# Fitting a nanobody to a helical patch on RadC

This site on the DNA repair protein RadC from Methanomicrobiales posed a mixed chemical problem. Its helices exposed proline, alanine, isoleucine and leucine among charged side chains, so a binder had to cover nonpolar surface while accommodating both acids and bases. All structures and binding outcomes here were computed, and none was measured.

Target: MQPVARLIRETPVIDRPRERIKARGAETLSNNELIAAIIGRGVRGRDVTALSRDICSSLDEKGLAISCSDLVSIPGVGEAKACQLLAAFELARRYQATSHRPKITSPEDTLPFAEEIRCEQQEHVICLSLNGAHELIRKREVTKGILNQSQIHPREVFADPITDRAASIILIHNHPSGNVTPSADDIAVTKKLAEAGEILGIRLIDHIIVSERGFCSLHGEGYF

Starting nanobody: QLQLVESGGGLVQAGGSMRLSCAASGSNTLTISGWHRQAPGKQRELVAAIWDGYLSYDDSVKGRFTISRDNTKNTVYLQMNSLKVEDTAVYYCARFIYDSEWKSYWGQGTQVTVSS

This is the structural model for those sequences.
Amino acid sequence: MQPVARLIRETPVIDRPRERIKARGAETLSNNELIAAIIGRGVRGRDVTALSRDICSSLDEKGLAISCSDLVSIPGVGEAKACQLLAAFELARRYQATSHRPKITSPEDTLPFAEEIRCEQQEHVICLSLNGAHELIRKREVTKGILNQSQIHPREVFADPITDRAASIILIHNHPSGNVTPSADDIAVTKKLAEAGEILGIRLIDHIIVSERGFCSLHGEGYF
Amino acid sequence: QLQLVESGGGLVQAGGSMRLSCAASGSNTLTISGWHRQAPGKQRELVAAIWDGYLSYDDSVKGRFTISRDNTKNTVYLQMNSLKVEDTAVYYCARFIYDSEWKSYWGQGTQVTVSS
């Protein structure tokens, strides 16, 4: 006699993965739990946890090239559940292909990368490294301590872009006040970083100031 | 006033070698140094840069050119080996140096001509 499989959880299995996505994000779930969140519920004789495990085993073997016939061959997976999974995989594939190397062609394209700093109470600086096709290589936060003595050390800005083999960078920082007008210091530091970047062959193509209310492109407004 | 003095250019046959030097007047530790070049009718482009142990090379010169620095002489070198006709250009030294404030400096350029 199998141990009682239902003793592991007292809450409905369907709701636990979805509740955890809402509370902590999807990245905290195992592959089994992600499948359970997609298919929602089990079938007669198989709870969602057991069903999700079998689906994951098939995915581990066949990858995302898995077919509808592969999925429906799993006991308890009918056409409805197979279509749900295949549709989810296809959506993920389409959006992953477009977002793996996002292109940055306007100041507005930078704003998604600055969402975590727009409302912060301290100034934060983000650097975006771009390749020769203006595609994002890497986003990183620049250490705040580098502005000691009202000067920016080039190593804190350019060390990672050099390693990335970046063709260019974009800087983004927030103004906690909500006013996106650059200060005289913002303009002066931007010009010095642009000079350093020219010598390194990594051009500073823009500096964006963000706040909860909007943004300012320093290059677009002619400040440098 | 800091000045950059480039030397070492001239005429060389294809497959040959040449070393460019860029000496800075004054006494400062170099922070960022680079060599750029401009061929006739083309835009100026990066050749190599050196900064605090980091090295960057244009893909066209990797394996043939080496940038290096001698802090005791306040001089940056570009060793150019296996030279090709397409390496013919005016070569410019550039530096970004802190001396009470950050400033960029560019040399006047030295001609390198590679004959076939």
């Amino acid at each position: 006699m199998q141990p009682v499989a239902r003793l592991i959880r007292e809450t409905p299995v369907i709701d636990r993965p979805r509740e955890r996505i809402k509370a902590r994000g999807a990245e905290t779930l195992s592959n089994n739990e992600l499948i359970a969140a997609i298919i929602g519920r089990g079938v007669r004789g198989r709870d969602v946890t057991a069903l999700s495990r079998d689906i994951c085993s098939s995915l581990d073997e066949k990858g995302l090239a898995i077919s509808c016939s592969d999925l429906v061959s799993i006991p308890g997976v009918g056409e409805a559940k197979a279509c749900q999974l295949l549709a989810a995989f296809e959506l993920a594939r389409r959006y992953q292909a477009t977002s793996h190397r996002p292109k940055i062609t306007s100041p507005e394209d930078t704003l998604p990368f600055a969402e975590e700093i727009r409302c912060e109470q301290q100034e934060h600086v983000i650097c975006l490294s771009l390749n020769g096709a203006h595609e994002l290589i890497r986003k990183r936060e620049v250490t705040k301590g580098i502005l000691n003595q009202s000067q920016i050390h080039p190593r804190e800005v350019f060390a990672d872009p050099i390693t990335d083999r970046a063709a260019s960078i974009i800087l983004i920082h927030n103004h906690p006040s909500g006013n996106v007008t650059p200060s005289a210091d913002d303009i002066a530091v931007t010009k010095k970083l642009a000079e350093a970047g020219e010598i390194l062959g990594i051009r500073l193509i823009d500096h964006i100031i963000v706040s909860e209310r909007g943004f300012c492109s320093l290059h677009g407004e002619g400040y440098f | 006033q800091l000045q950059l003095v480039e030397s070492g250019g001239g005429l060389v046959q294809a497959g040959g070698s040449m070393r460019l030097s860029c000496a800075a007047s004054g006494s400062n530790t170099l922070t960022i140094s680079g060599w750029h070049r401009q061929a006739p009718g083309k835009q100026r482009e990066l050749v190599a840069a050196i900064w605090d142990g980091y090295l960057s090379y244009d893909d066209s010169v990797k394996g043939r050119f080496t940038i290096s620095r001698d802090n005791t002489k306040n001089t940056v070198y570009l060793q150019m080996n296996s030279l090709k006709v397409e390496d013919t250009a005016v070569y410019y030294c550039a530096r970004f140096i802190y001396d009470s404030e950050w400033k960029s400096y560019w040399g006047q350029g030295t001609q390198v001509t590679v004959s076939s």

Numbering is sequential along each chain, not an antibody scheme, and every residue named above 116 belongs to the target. Each design was compared with the parent sequence, the best so far, which changed only when a substitution was carried forward.

## 1. S33V/F96V

Binder S33 grazed target I199, while F96 in CDR3 rested against P154, K192, E195 and A196. Scoring S33V/F96V suggested poorer predicted binding. V33 still only brushed I199, and V96 reached just A196 and I199. Losing the ring probably mattered, although the substitutions were not separated.

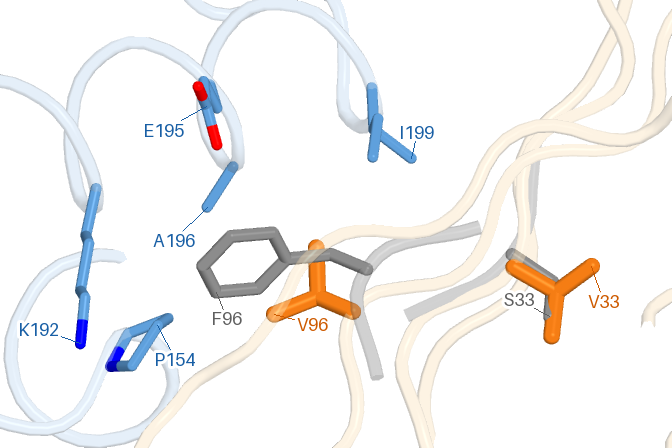
S33V/F96V near target P154, A196 and I199, with old side chains gray, new ones orange and target residues blue. Dashes in these pictures mark polar contacts in a single prediction; the text follows the consensus of the predictions, so the two can differ.

## 2. S104H

Binder S104 in CDR3 hydrogen-bonded to target E195 through both backbone and side chain. The predicted outcome of S104H was a large loss of binding. No reliable complex emerged, perhaps because histidine was too bulky for this close polar contact.

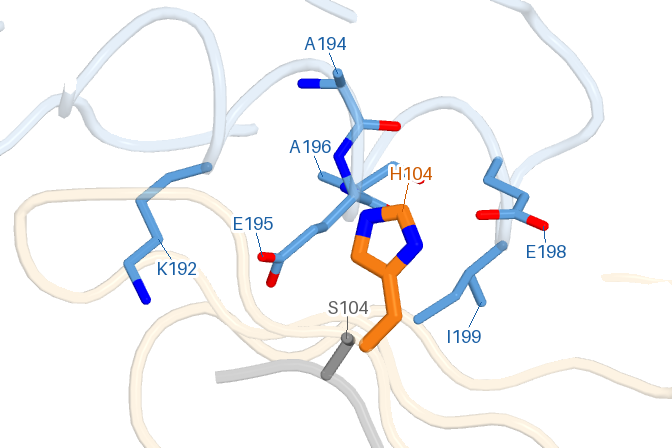
S104H overlaid on the parent pose, near target E195, E198 and I199.

## 3. F96L

Leucine replaced the binder ring spanning target P154, K192, E195 and A196. According to the prediction, F96L bound worse than the parent sequence. L96 kept only P154 and A196, and S104 lost its backbone hydrogen bond to E195. Hydrophobicity alone apparently could not replace the ring's breadth.

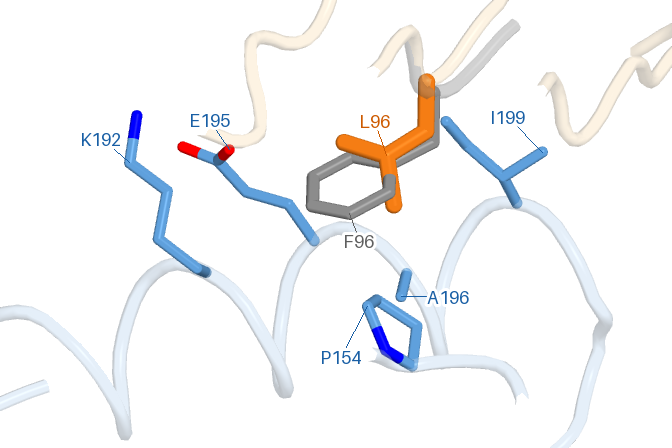
F96L among target P154, K192, E195 and A196.

## 4. F96Y/S104K

Binder F96 and S104 both touched target E195. F96Y/S104K was evaluated for its effect on binding, and the prediction was strongly unfavorable. The binder could not be placed reliably, so the added hydroxyl, the long lysine or both could have been responsible.

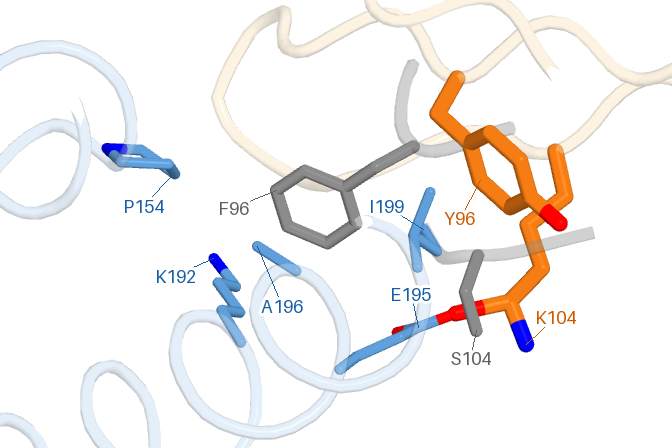
F96Y/S104K near target P154, E195 and I199.

## 5. W102I

Binder W102 in CDR3 lay against target Q151 and P154, and its backbone hydrogen-bonded to K192. In mutant W102I, predicted binding was greatly diminished. The modelled arrangement became uncertain, plausibly because isoleucine could not cover the surface that the flat indole had.

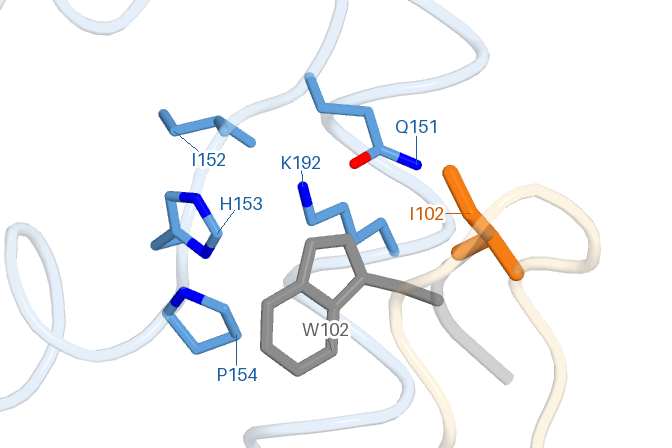
W102I beside target Q151, P154 and K192.

## 6. S56N

Binder S56 in CDR2 had no consistent target partner. Predicted affinity following S56N turned out higher, and the substitution was carried forward. N56 hydrogen-bonded to the backbone of target L200, suggesting that the amide bridged a gap that serine could not.

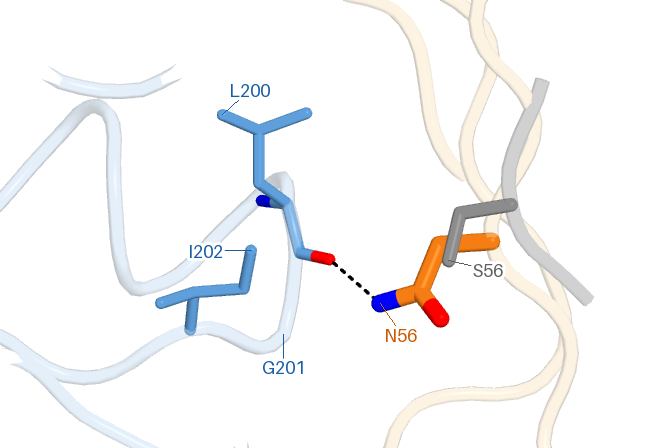
S56N beside target L200, G201 and I202.

## 7. N56Y

Tyrosine replaced the binder amide bonded to target L200. Scoring N56Y suggested much poorer predicted binding. Y56 found no lasting contact, while binder A49 parted from L200 and W106 from E198. The ring probably both sacrificed the hydrogen bond and disturbed packing.

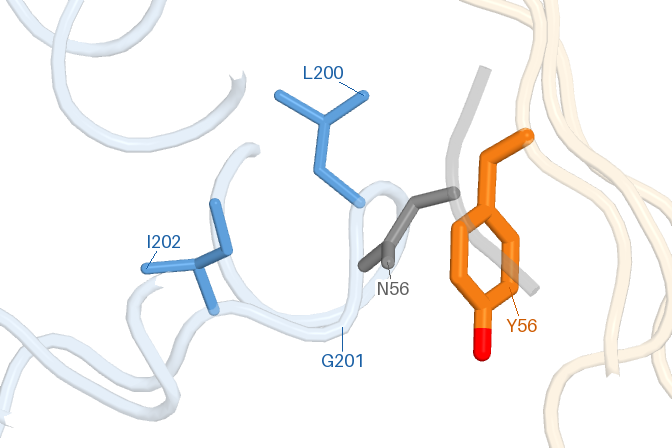
N56Y beside target L200, G201 and I202.

## 8. A94G/W102Y

Binder A94 touched target I199, and W102 now lay against I152 and P154, with hydrogen bonds to the I152 backbone and K192. The computed outcome of A94G/W102Y was a large loss of binding. No dependable complex resulted. Both substitutions removed nonpolar surface, and either might have been costly.

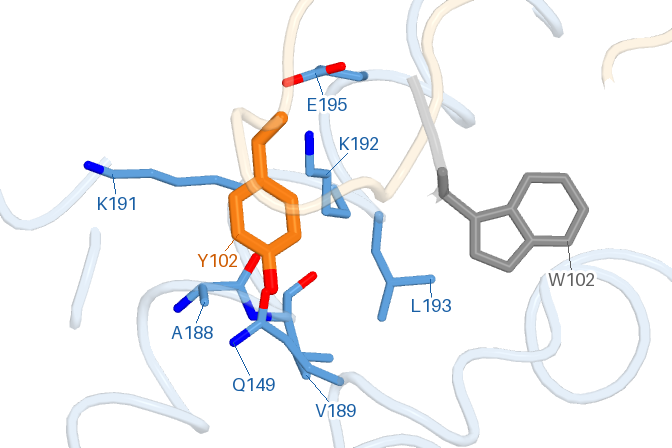
W102Y overlaid on the parent pose, near target Q149, K192 and E195.

## 9. N28Y/K103E

Binder N28 in CDR1 lacked a regular contact, and K103 in CDR3 only skimmed target K192 and E195. According to the prediction, N28Y/K103E bound better than the parent sequence, and both substitutions were kept. E103 formed a salt bridge with K192, while Y28 remained unengaged. Charge pairing was the likelier explanation, but neither change was tested alone.

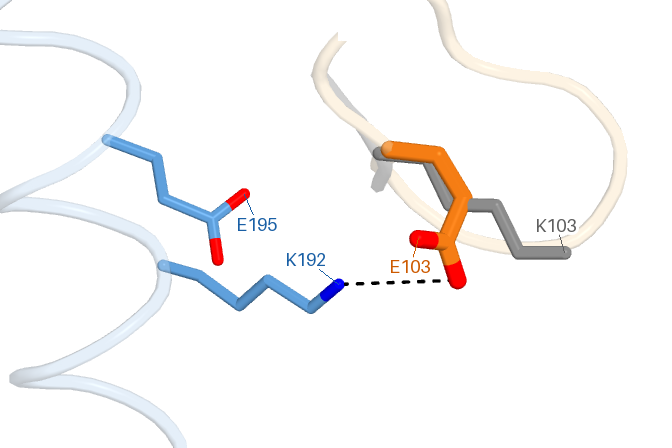
K103E beside target K192 and E195.

## 10. F96I

Binder F96 still spanned target P154, K192, E195 and A196. F96I was evaluated, and its predicted effect on binding was unfavorable. I96 gained I199 but, like valine and leucine, missed K192 and E195, again suggesting that the ring's reach mattered.

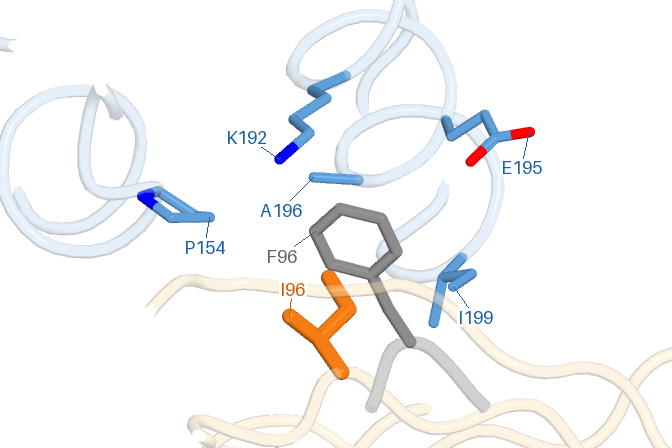
F96I among target P154, K192, E195, A196 and I199.

## 11. A49I

Binder A49 in CDR2 sat against target L200. In mutant A49I, computed binding was diminished. I49 still touched L200, but N56 lost its hydrogen bond there. The extra bulk may have held the target backbone away.

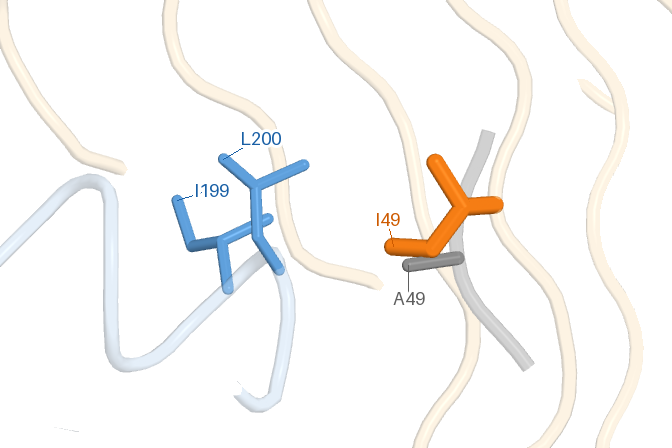
A49I beside target I199 and L200.

## 12. F96S

Serine replaced the binder ring lying between target P154 and A196. Predicted affinity following F96S turned out far lower. The complex could not be modelled with confidence; a small polar group presumably left this nonpolar space unfilled.

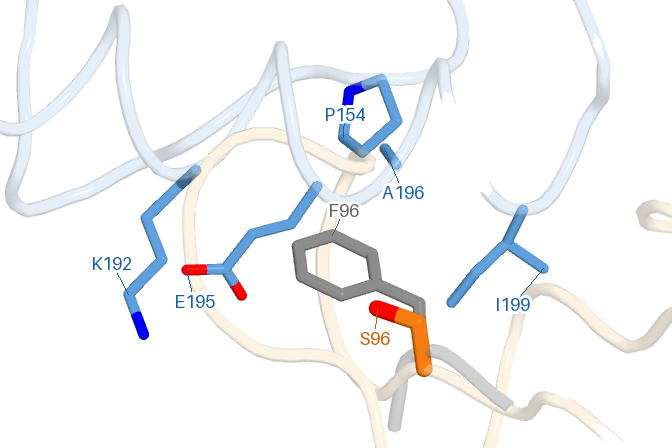
F96S overlaid on the parent pose, near target P154, K192 and A196.

## 13. D52R/S104D

Binder D52 in CDR2 formed a salt bridge with target R155, and S104 hydrogen-bonded to E195. Scoring D52R/S104D suggested much poorer predicted binding. No trustworthy placement was found. Each substitution would have brought like charges together, making repulsion plausible at either position.

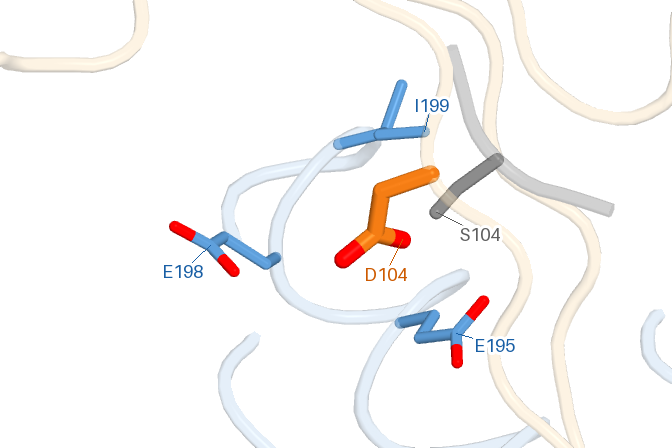
S104D overlaid on the parent pose, near target E195, E198 and I199.

## 14. S104K

Lysine alone replaced the binder serine bonded to target E195. The predicted outcome of S104K was a large loss of binding. K104 touched E195 and I199 without that hydrogen bond, and paired with E198, which lost its salt bridge to binder R44. Lysine seemingly just displaced an existing ion pair while giving up serine's close fit.

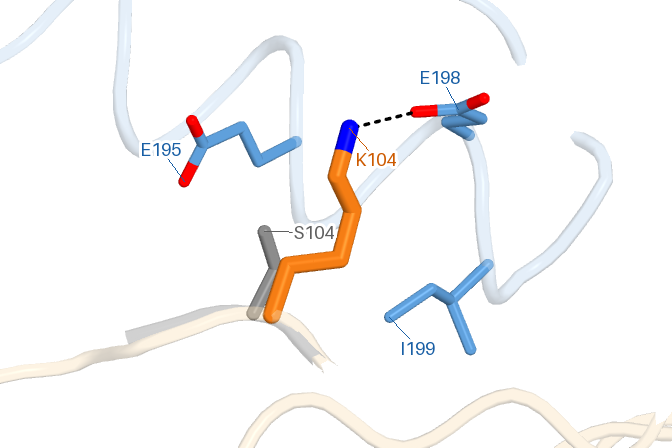
S104K beside target E195, E198 and I199.

## 15. D52Q/F96Y

Binder D52 paired with target R155, while F96 covered P154 and the helix around E195. According to the prediction, D52Q/F96Y bound far worse than the parent sequence. The binder shifted: Q52 had no stable partner, Y96 touched only I199, and the salt bridge from E103 to K192 broke. Either the missing charge or the added hydroxyl could have caused the shift.

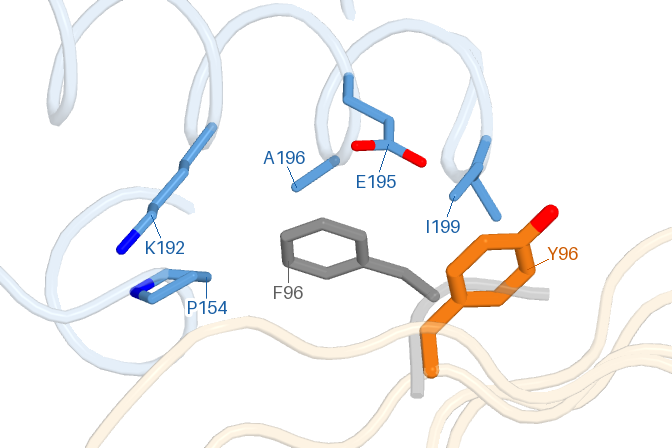
F96Y near target P154, E195 and I199.

## 16. G34W/N56E

Binder G34 in CDR1 lightly touched target I199, and N56 hydrogen-bonded to the L200 backbone. G34W/N56E was evaluated, and the binding prediction was strongly unfavorable. With no reliable structure, the cause stayed uncertain. Tryptophan may have crowded I199, and charged glutamate could not donate a hydrogen bond as asparagine could.

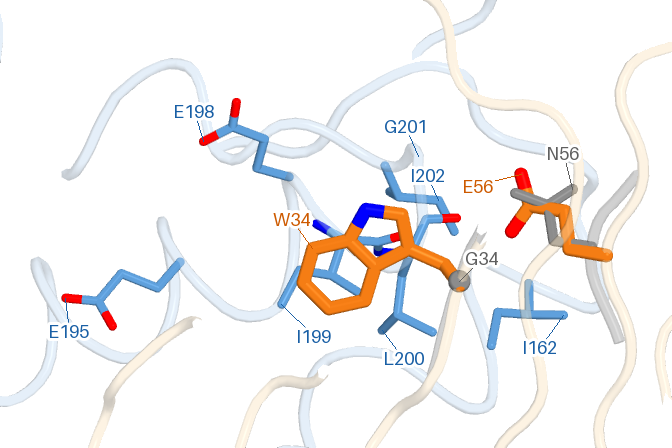
G34W/N56E overlaid on the parent pose, near target I199, L200 and G201.

## 17. W51L

Binder W51 in CDR2 leaned on target P154 and R155. In mutant W51L, predicted binding was enhanced, and leucine was kept. L51 held both contacts and added F158, I162 and L200. Binder I32 also gained A196 and I199, although R44 lost its salt bridge with E198. The smaller side chain probably let the nonpolar surfaces settle closer.

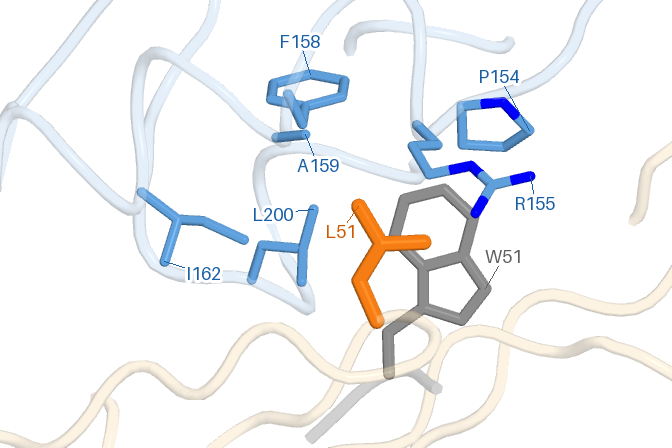
W51L among target P154, R155, F158, I162 and L200.

## What this target asked of a binder

The best design carried N28Y/W51L/S56N/K103E. Its interface was modelled with confidence, and it was predicted to bind far better than the start.

Final nanobody: QLQLVESGGGLVQAGGSMRLSCAASGSYTLTISGWHRQAPGKQRELVAAILDGYLNYDDSVKGRFTISRDNTKNTVYLQMNSLKVEDTAVYYCARFIYDSEWESYWGQGTQVTVSS

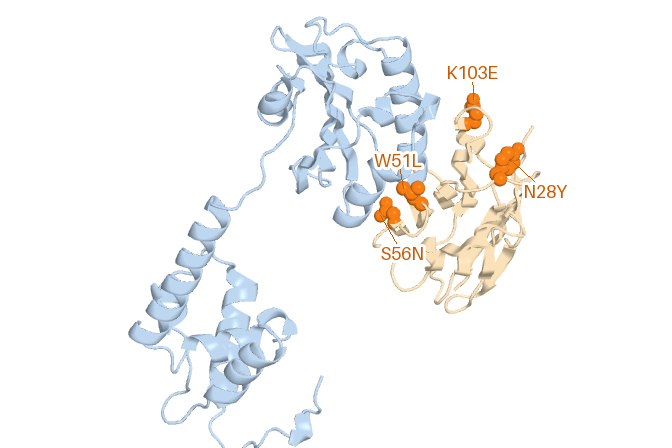
The final complex, with the target pale blue, the binder pale orange and side chains differing from the start as orange spheres.

The predictions favored a nonpolar core matched by shape. Around target P154, phenylalanine suited binder position 96 and tryptophan suited 102, whereas leucine outperformed tryptophan at 51. Binder I32, L46, A49, A94 and W106 covered target I199 and L200, with alanine preferred over isoleucine at 49.

Around that core, they favored short hydrogen-bonding side chains: asparagine at 56 for the target L200 backbone, and serine at 104 for E195. Binder H36, never varied, bonded to the backbone of E198 and I199. Acids at 52 and 103, near target R155 and K192, also appeared suitable, although neither was tested alone and the E103 salt bridge was absent from the final model.

The predictions argued against aliphatic or small replacements for the rings at 96 and 102, and against added bulk at 49, 56 or 104. With less certainty, because the substitutions came in pairs, they also disfavored tyrosine at 96 and like charges facing target R155 or E195.